# Supplementary Note: Sequence changes in a nanobody against a termite gut transposase domain

A phenylalanine on a target strand, facing a second phenylalanine in a nearby loop across the same binding site, gives this surface its most distinctive feature: a greasy patch among charged neighbors. The target is the N-terminal domain of a transposase of the IS111A/IS1328/IS1533 type, from a termite gut metagenome. Structures and outcomes alike were computed with a prediction model; they are reasonable estimates, not measurements.

Target sequence: MKKIIMGMDVSKQSVDVCVIFGDDILLEKQISNTISCIESFLQSFLKKHSFSVSDVLVCAEYTGKYTYPLCPSCRKVGVDLWLEPLRY

Starting nanobody sequence: EVQLVESGGGLVQPGGSLRLSCTTSTSIRSLNALGWYRQAPGKQRELVASILGKKGQLYADSMKGRFTISRDNARNTVFLEMNNLTTEDTAVYYCNAIRYTESDDDDSYWGQGTQVTVSS

The two are predicted to dock like this:
């Protein structure tokens, strides 16, 4: 279904990104937690690997205001975003 | 910097086979992706096949079953086995490598290409 899963661990100032293809970690990187940095990362990744926006699912835990840049960035780029609700 | 040198292109009749090789100037194990693109006259460059990470393989839908990507880590070489070729496979084939670093996201490297011509 999705070829690329991007796990994002969102903190106040940064996002730790882990990109997975199948069973392989393709890259691990820390980027700034801003709309522009997340958007640039996503666009560059898609271009470098010739993936379409439909190939990618971004996954993160919902953490309130710290997840604020993530949603607009994914919407601008057009990739699907799954925000996992915190239960505990 | 990563240097990539392709070889193995040439003229082949429809239904024929070719094996392309690409030798890298650095260890394949240090690369995040390594694979093949092609560009036919008047068309955009398109993915053919790529090895992503340690063992992940990605093929364009139209190539799956006819083309096989493989690598020899000890010789820093990636291969493309092309079988049952048609005139629609005529293109310049490019080797591509990607290496992510924290300081530069633009670490995509390309060879100069090798011509594959399928003609009767």
């Amino acid at each position: 279904m999705k070829k690329i899963i991007m796990g994002m661990d969102v903190s106040k100032q940064s996002v730790d990104v882990c990109v997975i293809f199948g069973d392989d970690i393709l890259l691990e990187k820390q980027i700034s937690n801003t709309i522009s940095c997340i958007e640039s990362f996503l666009q560059s990744f898609l271009k470098k690997h010739s993936f379409s926006v439909s190939d990618v699912l971004v996954c993160a835990e919902y953490t309130g205001k710290y997840t604020y840049p993530l949603c607009p960035s994914c919407r601008k780029v057009g990739v699907d975003l799954w925000l996992e609700p915190l239960r505990y | 910097e990563v240097q990539l040198v392709e070889s193995g292109g040439g003229l082949v009749q429809p239904g024929g086979s070719l094996r392309l090789s690409c030798t890298t100037s650095t260890s394949i194990r240090s690369l995040n992706a390594l694979g093949w693109y092609r560009q036919a006259p008047g068309k955009q460059r398109e993915l053919v096949a790529s090895i992503l990470g340690k063992k992940g393989q990605l093929y364009a839908d139209s190539m799956k079953g006819r083309f096989t990507i493989s690598r020899d880590n000890a010789r820093n070489t990636v291969f493309l086995e092309m079988n049952n070729l048609t005139t629609e496979d005529t293109a310049v084939y490019y080797c591509n490598a990607i290496r992510y670093t924290e300081s530069d996201d633009d670490d995509s490297y390309w060879g100069q290409g090798t011509q594959v011509t399928v003609s009767s």

Residues are numbered sequentially along each chain. The two phenylalanines are the target's Phe21 and Phe51. Beside them run a strand from Asp24 to Gln30 and a helix bearing Lys48 and His49. In the starting model, the binder's Leu52 (CDR2) packed on both phenylalanines, and its Tyr100 (CDR3) lay against target Leu27, Lys48 and His49. Each variant below was built on the incumbent, the best design so far.

## Glutamate 102 to tyrosine

Model output for glutamate 102 to tyrosine, in CDR3, indicated improved binding to the target, and the variant became the incumbent. Glu102 had made no steady contact. Tyr102 hydrogen-bonded to target Asp16, packed on Glu28, Lys29 and Gln30, and paired backbone to backbone with Gln30. Tyrosine probably suited this polar strand because it combines an aromatic ring with a hydroxyl.

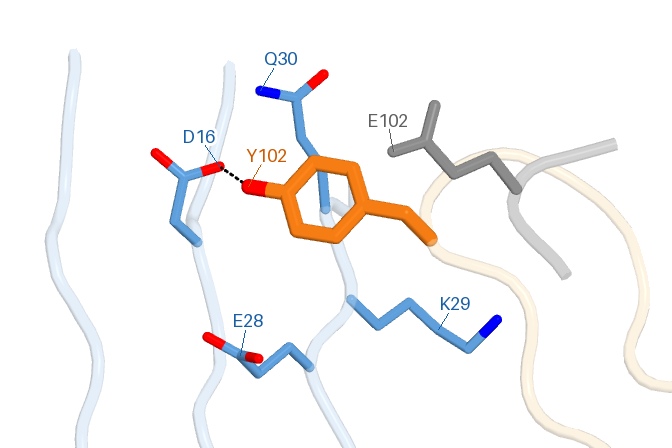
Glutamate 102 to tyrosine, with the old side chain in gray, the new one in orange and target residues Asp16, Glu28, Lys29 and Gln30 in blue; the old binder is laid onto the new pose. These views use one predicted model apiece and draw its polar contacts as dashes; the description keeps to bonds found in a majority of the models.

## Glycine 56 to threonine

Here is what glycine 56 to threonine, in CDR2, did to this binder: it lowered predicted affinity, and the incumbent stayed. The backbone hydrogen bond from position 56 to target Asp24 survived, and Thr56 added a side-chain bond to Asp24 and packing on Phe21. Elsewhere, however, the binder's Asn32 lost its bond to the backbone of target Leu26, and Leu52 lost its packing on Phe21. Those losses may have outweighed the local gains.

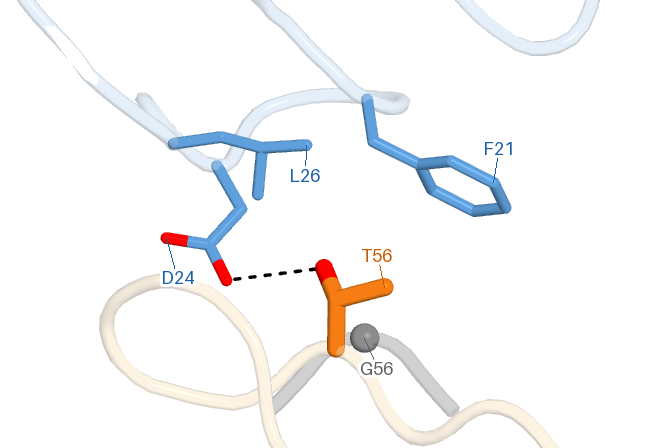
Glycine 56 to threonine, shown with target residues Phe21, Asp24 and Leu26.

## Leucine 58 to asparagine, with threonine 101 to glycine

The predicted effect of leucine 58 to asparagine (CDR2) plus threonine 101 to glycine (CDR3) on binding was favorable, and both changes were carried forward. Leu58 had packed on target Phe51; Asn58 packed on Phe21 as well. Gly101 kept the backbone hydrogen bond to target Lys29 that Thr101 had made. The binder's Lys54 lost a backbone bond to Asp24. The contacts only partly account for the gain, and the two changes were not separated.

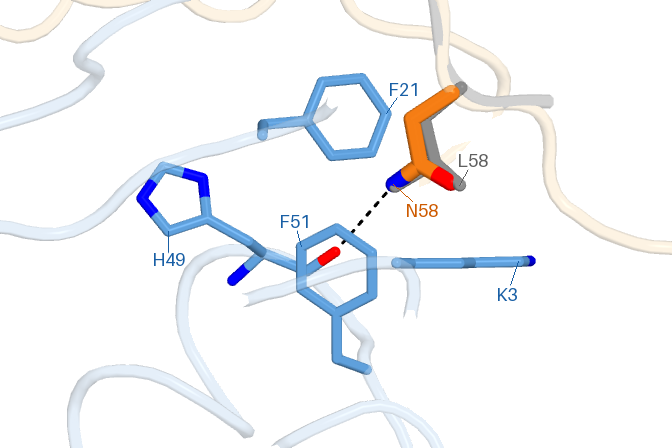
Leucine 58 to asparagine, shown with target residues Lys3, Phe21, His49 and Phe51.

## Leucine 52 to alanine, with lysine 54 to arginine

As a variant of the incumbent, leucine 52 to alanine with lysine 54 to arginine, both in CDR2, was a weaker predicted binder of the target and was set aside. Leu52 had packed on target Phe21, Leu26 and Phe51; Ala52 no longer reached Phe51. Arg54 gained a salt bridge with Asp24, while the binder's Gly56 lost its backbone bond there. The smaller alanine probably covered too little of the greasy patch, though the pair leaves each change's share open.

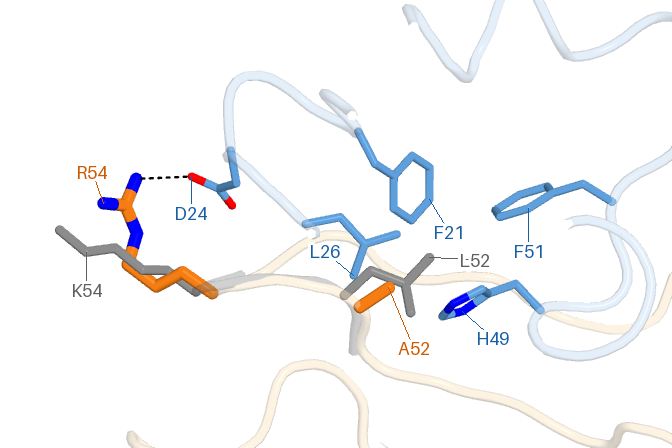
Leucine 52 to alanine and lysine 54 to arginine, shown with target residues Phe21, Asp24, Leu26, His49 and Phe51.

## Arginine 29 to serine, isoleucine 98 to leucine and serine 108 to aspartate

For the variant with arginine 29 to serine (CDR1), isoleucine 98 to leucine and serine 108 to aspartate (both CDR3), predicted affinity increased relative to the incumbent, which it replaced. Position 29 made no steady contact before or after, and Leu98 packed on target Lys48 as Ile98 had. Asp108 formed a new salt bridge with Lys48, while the binder's Asp106 lost its own. Asn96 also gained a hydrogen bond to Lys48, and Leu52 gained packing on His49, but Tyr100 no longer packed on either residue. Opposite charges at Asp108 and Lys48 plausibly helped, but no single change can be credited.

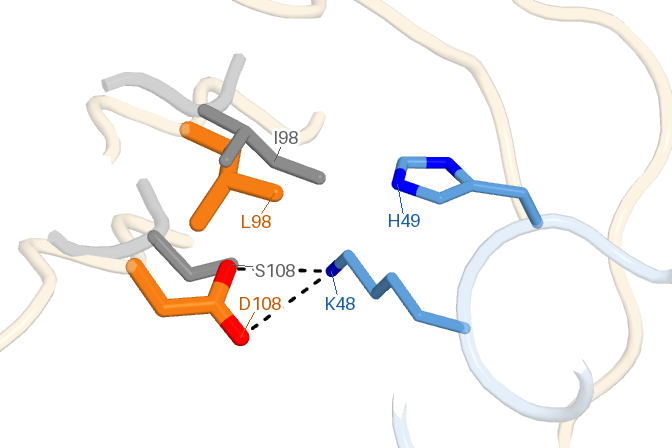
Isoleucine 98 to leucine and serine 108 to aspartate, shown with target residues Lys48 and His49.

## Tyrosine 100 to aspartate

Model output for tyrosine 100 to aspartate, in CDR3, indicated severely impaired binding to the target, so the incumbent remained. Tyr100 had packed on target Leu26 and Leu27 and hydrogen-bonded to His49; Asp100 made no steady contact. The pose shifted, and the binder's Tyr102 lost its bond to Asp16. A small, charged side chain is presumably a poor substitute for an aromatic ring against two leucines.

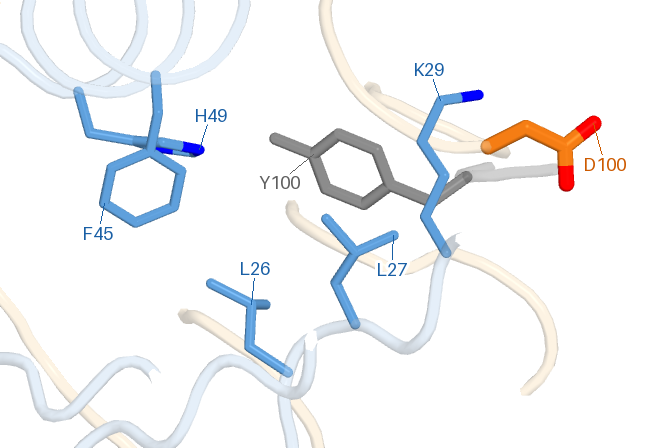
Tyrosine 100 to aspartate, shown with target residues Leu26, Leu27, Lys29, Phe45 and His49.

## Leucine 52 to glycine, glycine 53 to serine and tyrosine 102 to isoleucine

Here is what leucine 52 to glycine, glycine 53 to serine (both CDR2) and tyrosine 102 to isoleucine (CDR3) did together: they lowered predicted affinity by a large margin, and none was kept. Gly52 lost the packing on target Phe21, Leu26, His49 and Phe51. Ser53 gained a backbone hydrogen bond to Asp24. Ile102 gave up the bonds to Asp16 and Gln30 and only brushed Lys29. Losing two large contact surfaces likely hurt, in proportions this variant cannot reveal.

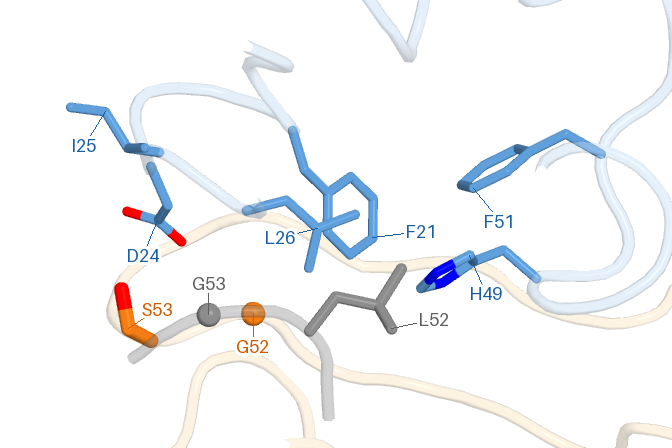
Leucine 52 to glycine and glycine 53 to serine, shown with target residues Phe21, Asp24, Ile25, Leu26, His49 and Phe51.

## Leucine 52 to asparagine

The predicted effect of leucine 52 to asparagine on binding was strongly detrimental, and the incumbent held. Asn52 still packed on target Leu26 and hydrogen-bonded to the backbone of Phe21, but lost the packing on Phe21, His49 and Phe51. The binder's Lys55 also lost its backbone bond to Asp24. With only one residue altered, this is the cleanest test of the position: a polar side chain seems ill-suited to the phenylalanine patch.

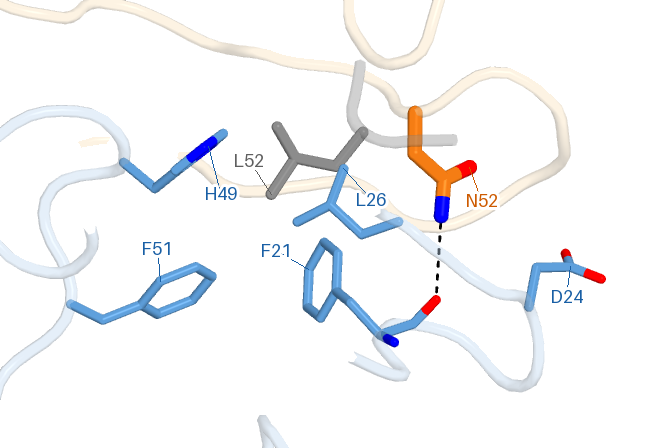
Leucine 52 to asparagine, shown with target residues Phe21, Asp24, Leu26, His49 and Phe51.

## Lysine 55 to histidine

As a variant of the incumbent, lysine 55 to histidine, in CDR2, was about an equally effective predicted binder of the target, and it was not adopted. Both residues bonded to target Asp24 through their backbone, which probably explains why the side chain mattered little.

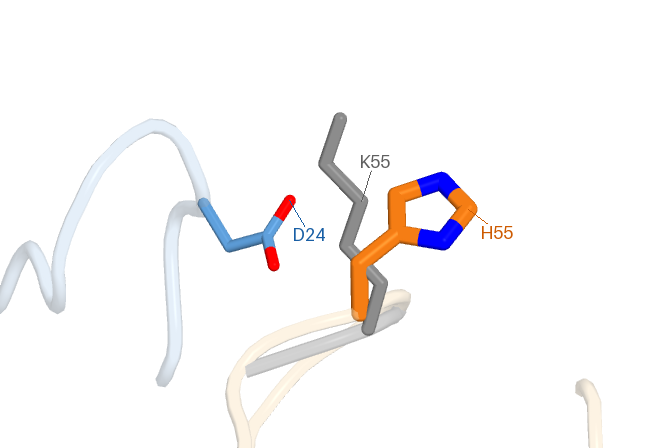
Lysine 55 to histidine, shown with target residue Asp24.

## Tyrosine 100 to leucine, glycine 101 to tyrosine and aspartate 106 to glutamine

For the variant with tyrosine 100 to leucine, glycine 101 to tyrosine and aspartate 106 to glutamine, all in CDR3, predicted affinity decreased sharply relative to the incumbent, which stayed. Leu100 packed on target Glu28 instead of Leu26 and Leu27, and the bond to His49 vanished. Tyr101 lost the backbone bond to Lys29, and uncharged Gln106 could not keep Asp106's salt bridge with Lys29. The losses fit the result, but cannot be apportioned.

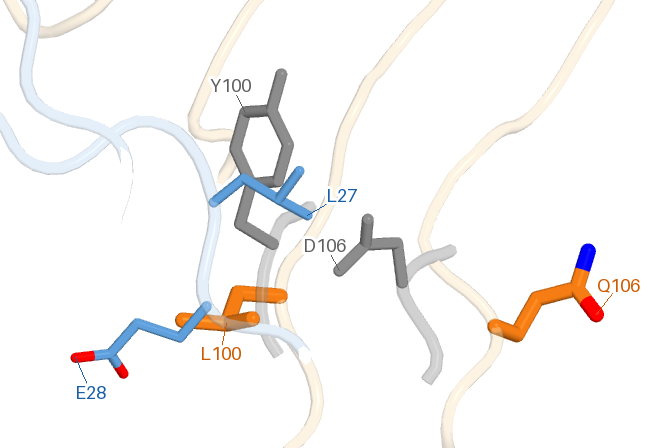
Tyrosine 100 to leucine and aspartate 106 to glutamine, shown with target residues Leu27 and Glu28, the old binder laid onto the new pose.

## Glycine 53 to serine, lysine 55 to histidine and glycine 56 to phenylalanine

Model output for glycine 53 to serine, lysine 55 to histidine and glycine 56 to phenylalanine, all in CDR2, indicated impaired binding to the target, and the incumbent was retained. Ser53 hydrogen-bonded to target Asp24 and Phe56 packed on Phe21, yet His55 lost its backbone bond to Asp24. Since histidine 55 alone had been neutral, the added bulk at the two glycines may be to blame.

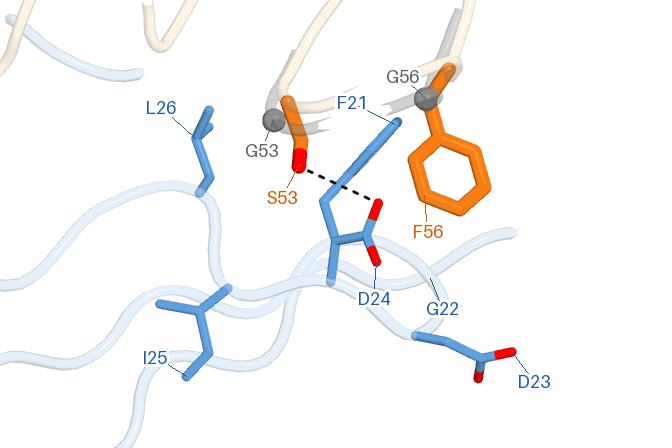
Glycine 53 to serine and glycine 56 to phenylalanine, shown with target residues Phe21, Gly22, Asp23, Asp24, Ile25 and Leu26.

## Lysine 54 to leucine

Here is what lysine 54 to leucine, in CDR2, did to this binder: it left predicted affinity about unchanged, and the incumbent was kept. Lys54 had made only slight contact with target Asp24; Leu54 bonded to it through its backbone. The side chain's charge was apparently not needed here.

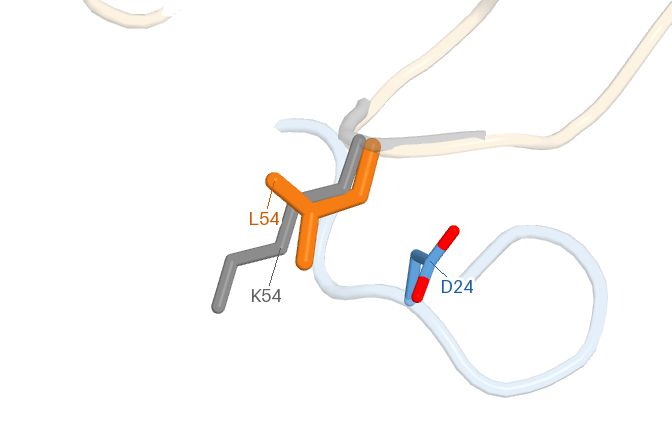
Lysine 54 to leucine, shown with target residue Asp24.

## Leucine 52 to histidine, lysine 54 to histidine and glycine 101 to lysine

The predicted effect of leucine 52 to histidine, lysine 54 to histidine (both CDR2) and glycine 101 to lysine (CDR3) on binding was strongly detrimental, and all three were dropped. His52 still packed on target Phe21, Leu26 and His49, but not on Phe51. His54 gained contacts with Asp24, and Lys101 kept the backbone bond to Lys29. The more polar side chain at position 52 may have cost the most, though the variant does not isolate it.

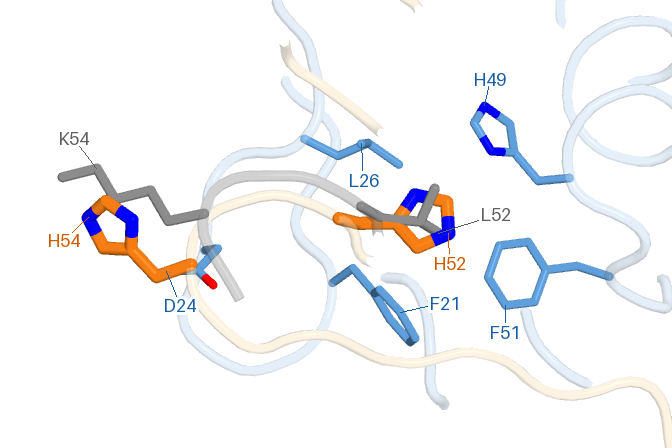
Leucine 52 to histidine and lysine 54 to histidine, shown with target residues Phe21, Asp24, Leu26, His49 and Phe51.

## Glycine 101 to tyrosine

As a variant of the incumbent, glycine 101 to tyrosine was about an equally effective predicted binder of the target, and glycine stayed. The backbone hydrogen bond to target Lys29 persisted, which probably explains the tolerance.

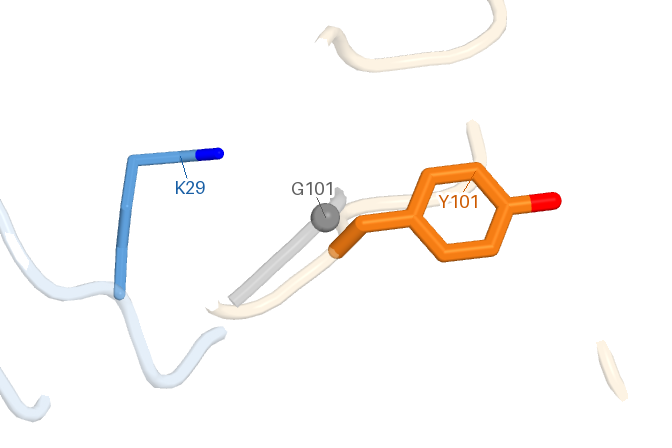
Glycine 101 to tyrosine, shown with target residue Lys29.

## Leucine 98 to methionine

For the variant with leucine 98 to methionine, in CDR3, predicted affinity roughly matched that of the incumbent, which was not replaced. Met98 touched target Lys48 more lightly than Leu98 had. Both side chains are hydrophobic and similar in size, so a small effect is unsurprising.

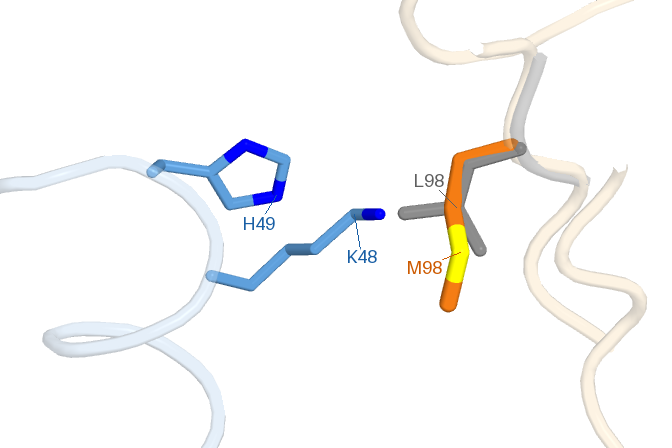
Leucine 98 to methionine, shown with target residues Lys48 and His49.

## Glycine 53 to tyrosine

Model output for glycine 53 to tyrosine, in CDR2, indicated impaired binding to the target, and glycine was kept. Despite its size, Tyr53 made only slight contact with target Asp24, Ile25 and Leu26, and the neighboring Lys55 lost its backbone bond to Asp24. The bulk probably disturbed the loop without paying for itself.

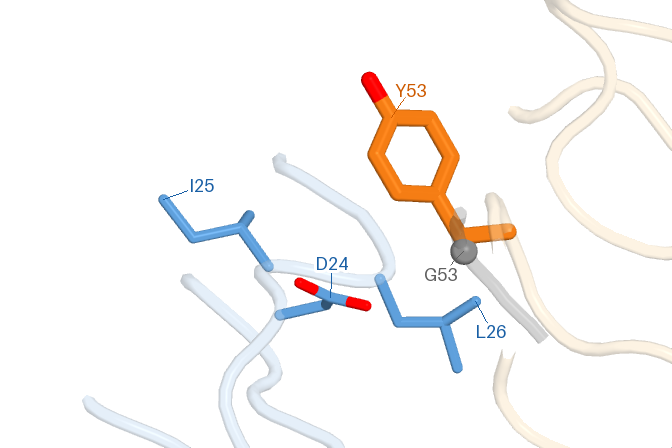
Glycine 53 to tyrosine, shown with target residues Asp24, Ile25 and Leu26.

## Serine 103 to arginine

Here is what serine 103 to arginine, in CDR3, did to this binder: it kept predicted affinity about unchanged, and serine remained. Arg103 hydrogen-bonded to and packed on target Gln30, which Ser103 had only grazed. The contacts do not explain why this brought no benefit.

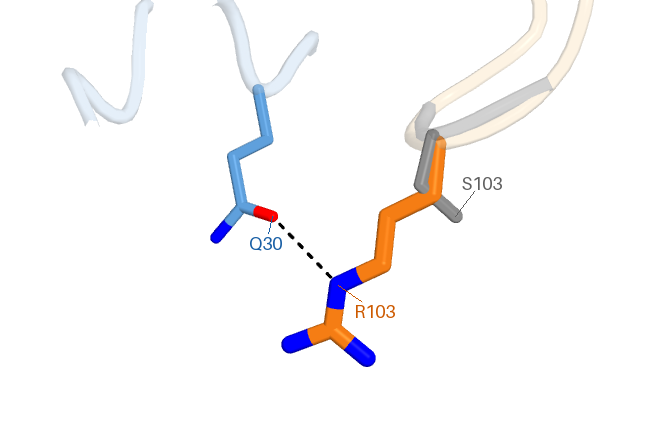
Serine 103 to arginine, shown with target residue Gln30.

## The best design

The best design was the incumbent established with Ser29, Leu98 and Asp108, which also carries Tyr102, Asn58 and Gly101. It was predicted to bind far better than the starting nanobody.

Best design sequence: EVQLVESGGGLVQPGGSLRLSCTTSTSISSLNALGWYRQAPGKQRELVASILGKKGQNYADSMKGRFTISRDNARNTVFLEMNNLTTEDTAVYYCNALRYGYSDDDDDYWGQGTQVTVSS

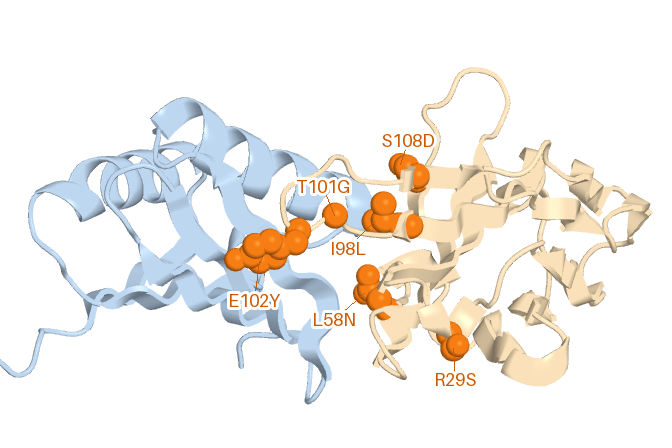
The whole complex, with the target in pale blue, the binder in pale orange and the side chains that differ from the start as orange spheres.

## What this target wants from a binder

The predictions favor a large hydrophobic side chain at binder position 52, against target Phe21, Leu26, His49 and Phe51. Leucine served best; asparagine alone was much worse, and alanine, glycine and histidine all appeared in weaker combinations. Position 100 favors tyrosine, which covers Leu26 and Leu27 and bonds to His49. Aspartate failed there alone, and leucine failed in company. Tyrosine also suits position 102, along the strand from Glu28 to Gln30; glutamate was worse, and isoleucine appeared only in a poor combination.

Glycines 53 and 56 are best left alone: tyrosine at 53 and threonine at 56 each weakened predicted binding, even where contacts were added. Positions 54, 55, 98, 101 and 103 tolerated the single changes tried, with the backbone bonds at 55 and 101 seeming to matter more than their side chains. Acidic residues at 106 and 108 can pair with Lys29 and Lys48, and asparagine is acceptable at 58, but these preferences rest on combined changes and remain tentative. Above all, a new contact is no guarantee of a gain if it disturbs the packing around Phe21 and Phe51.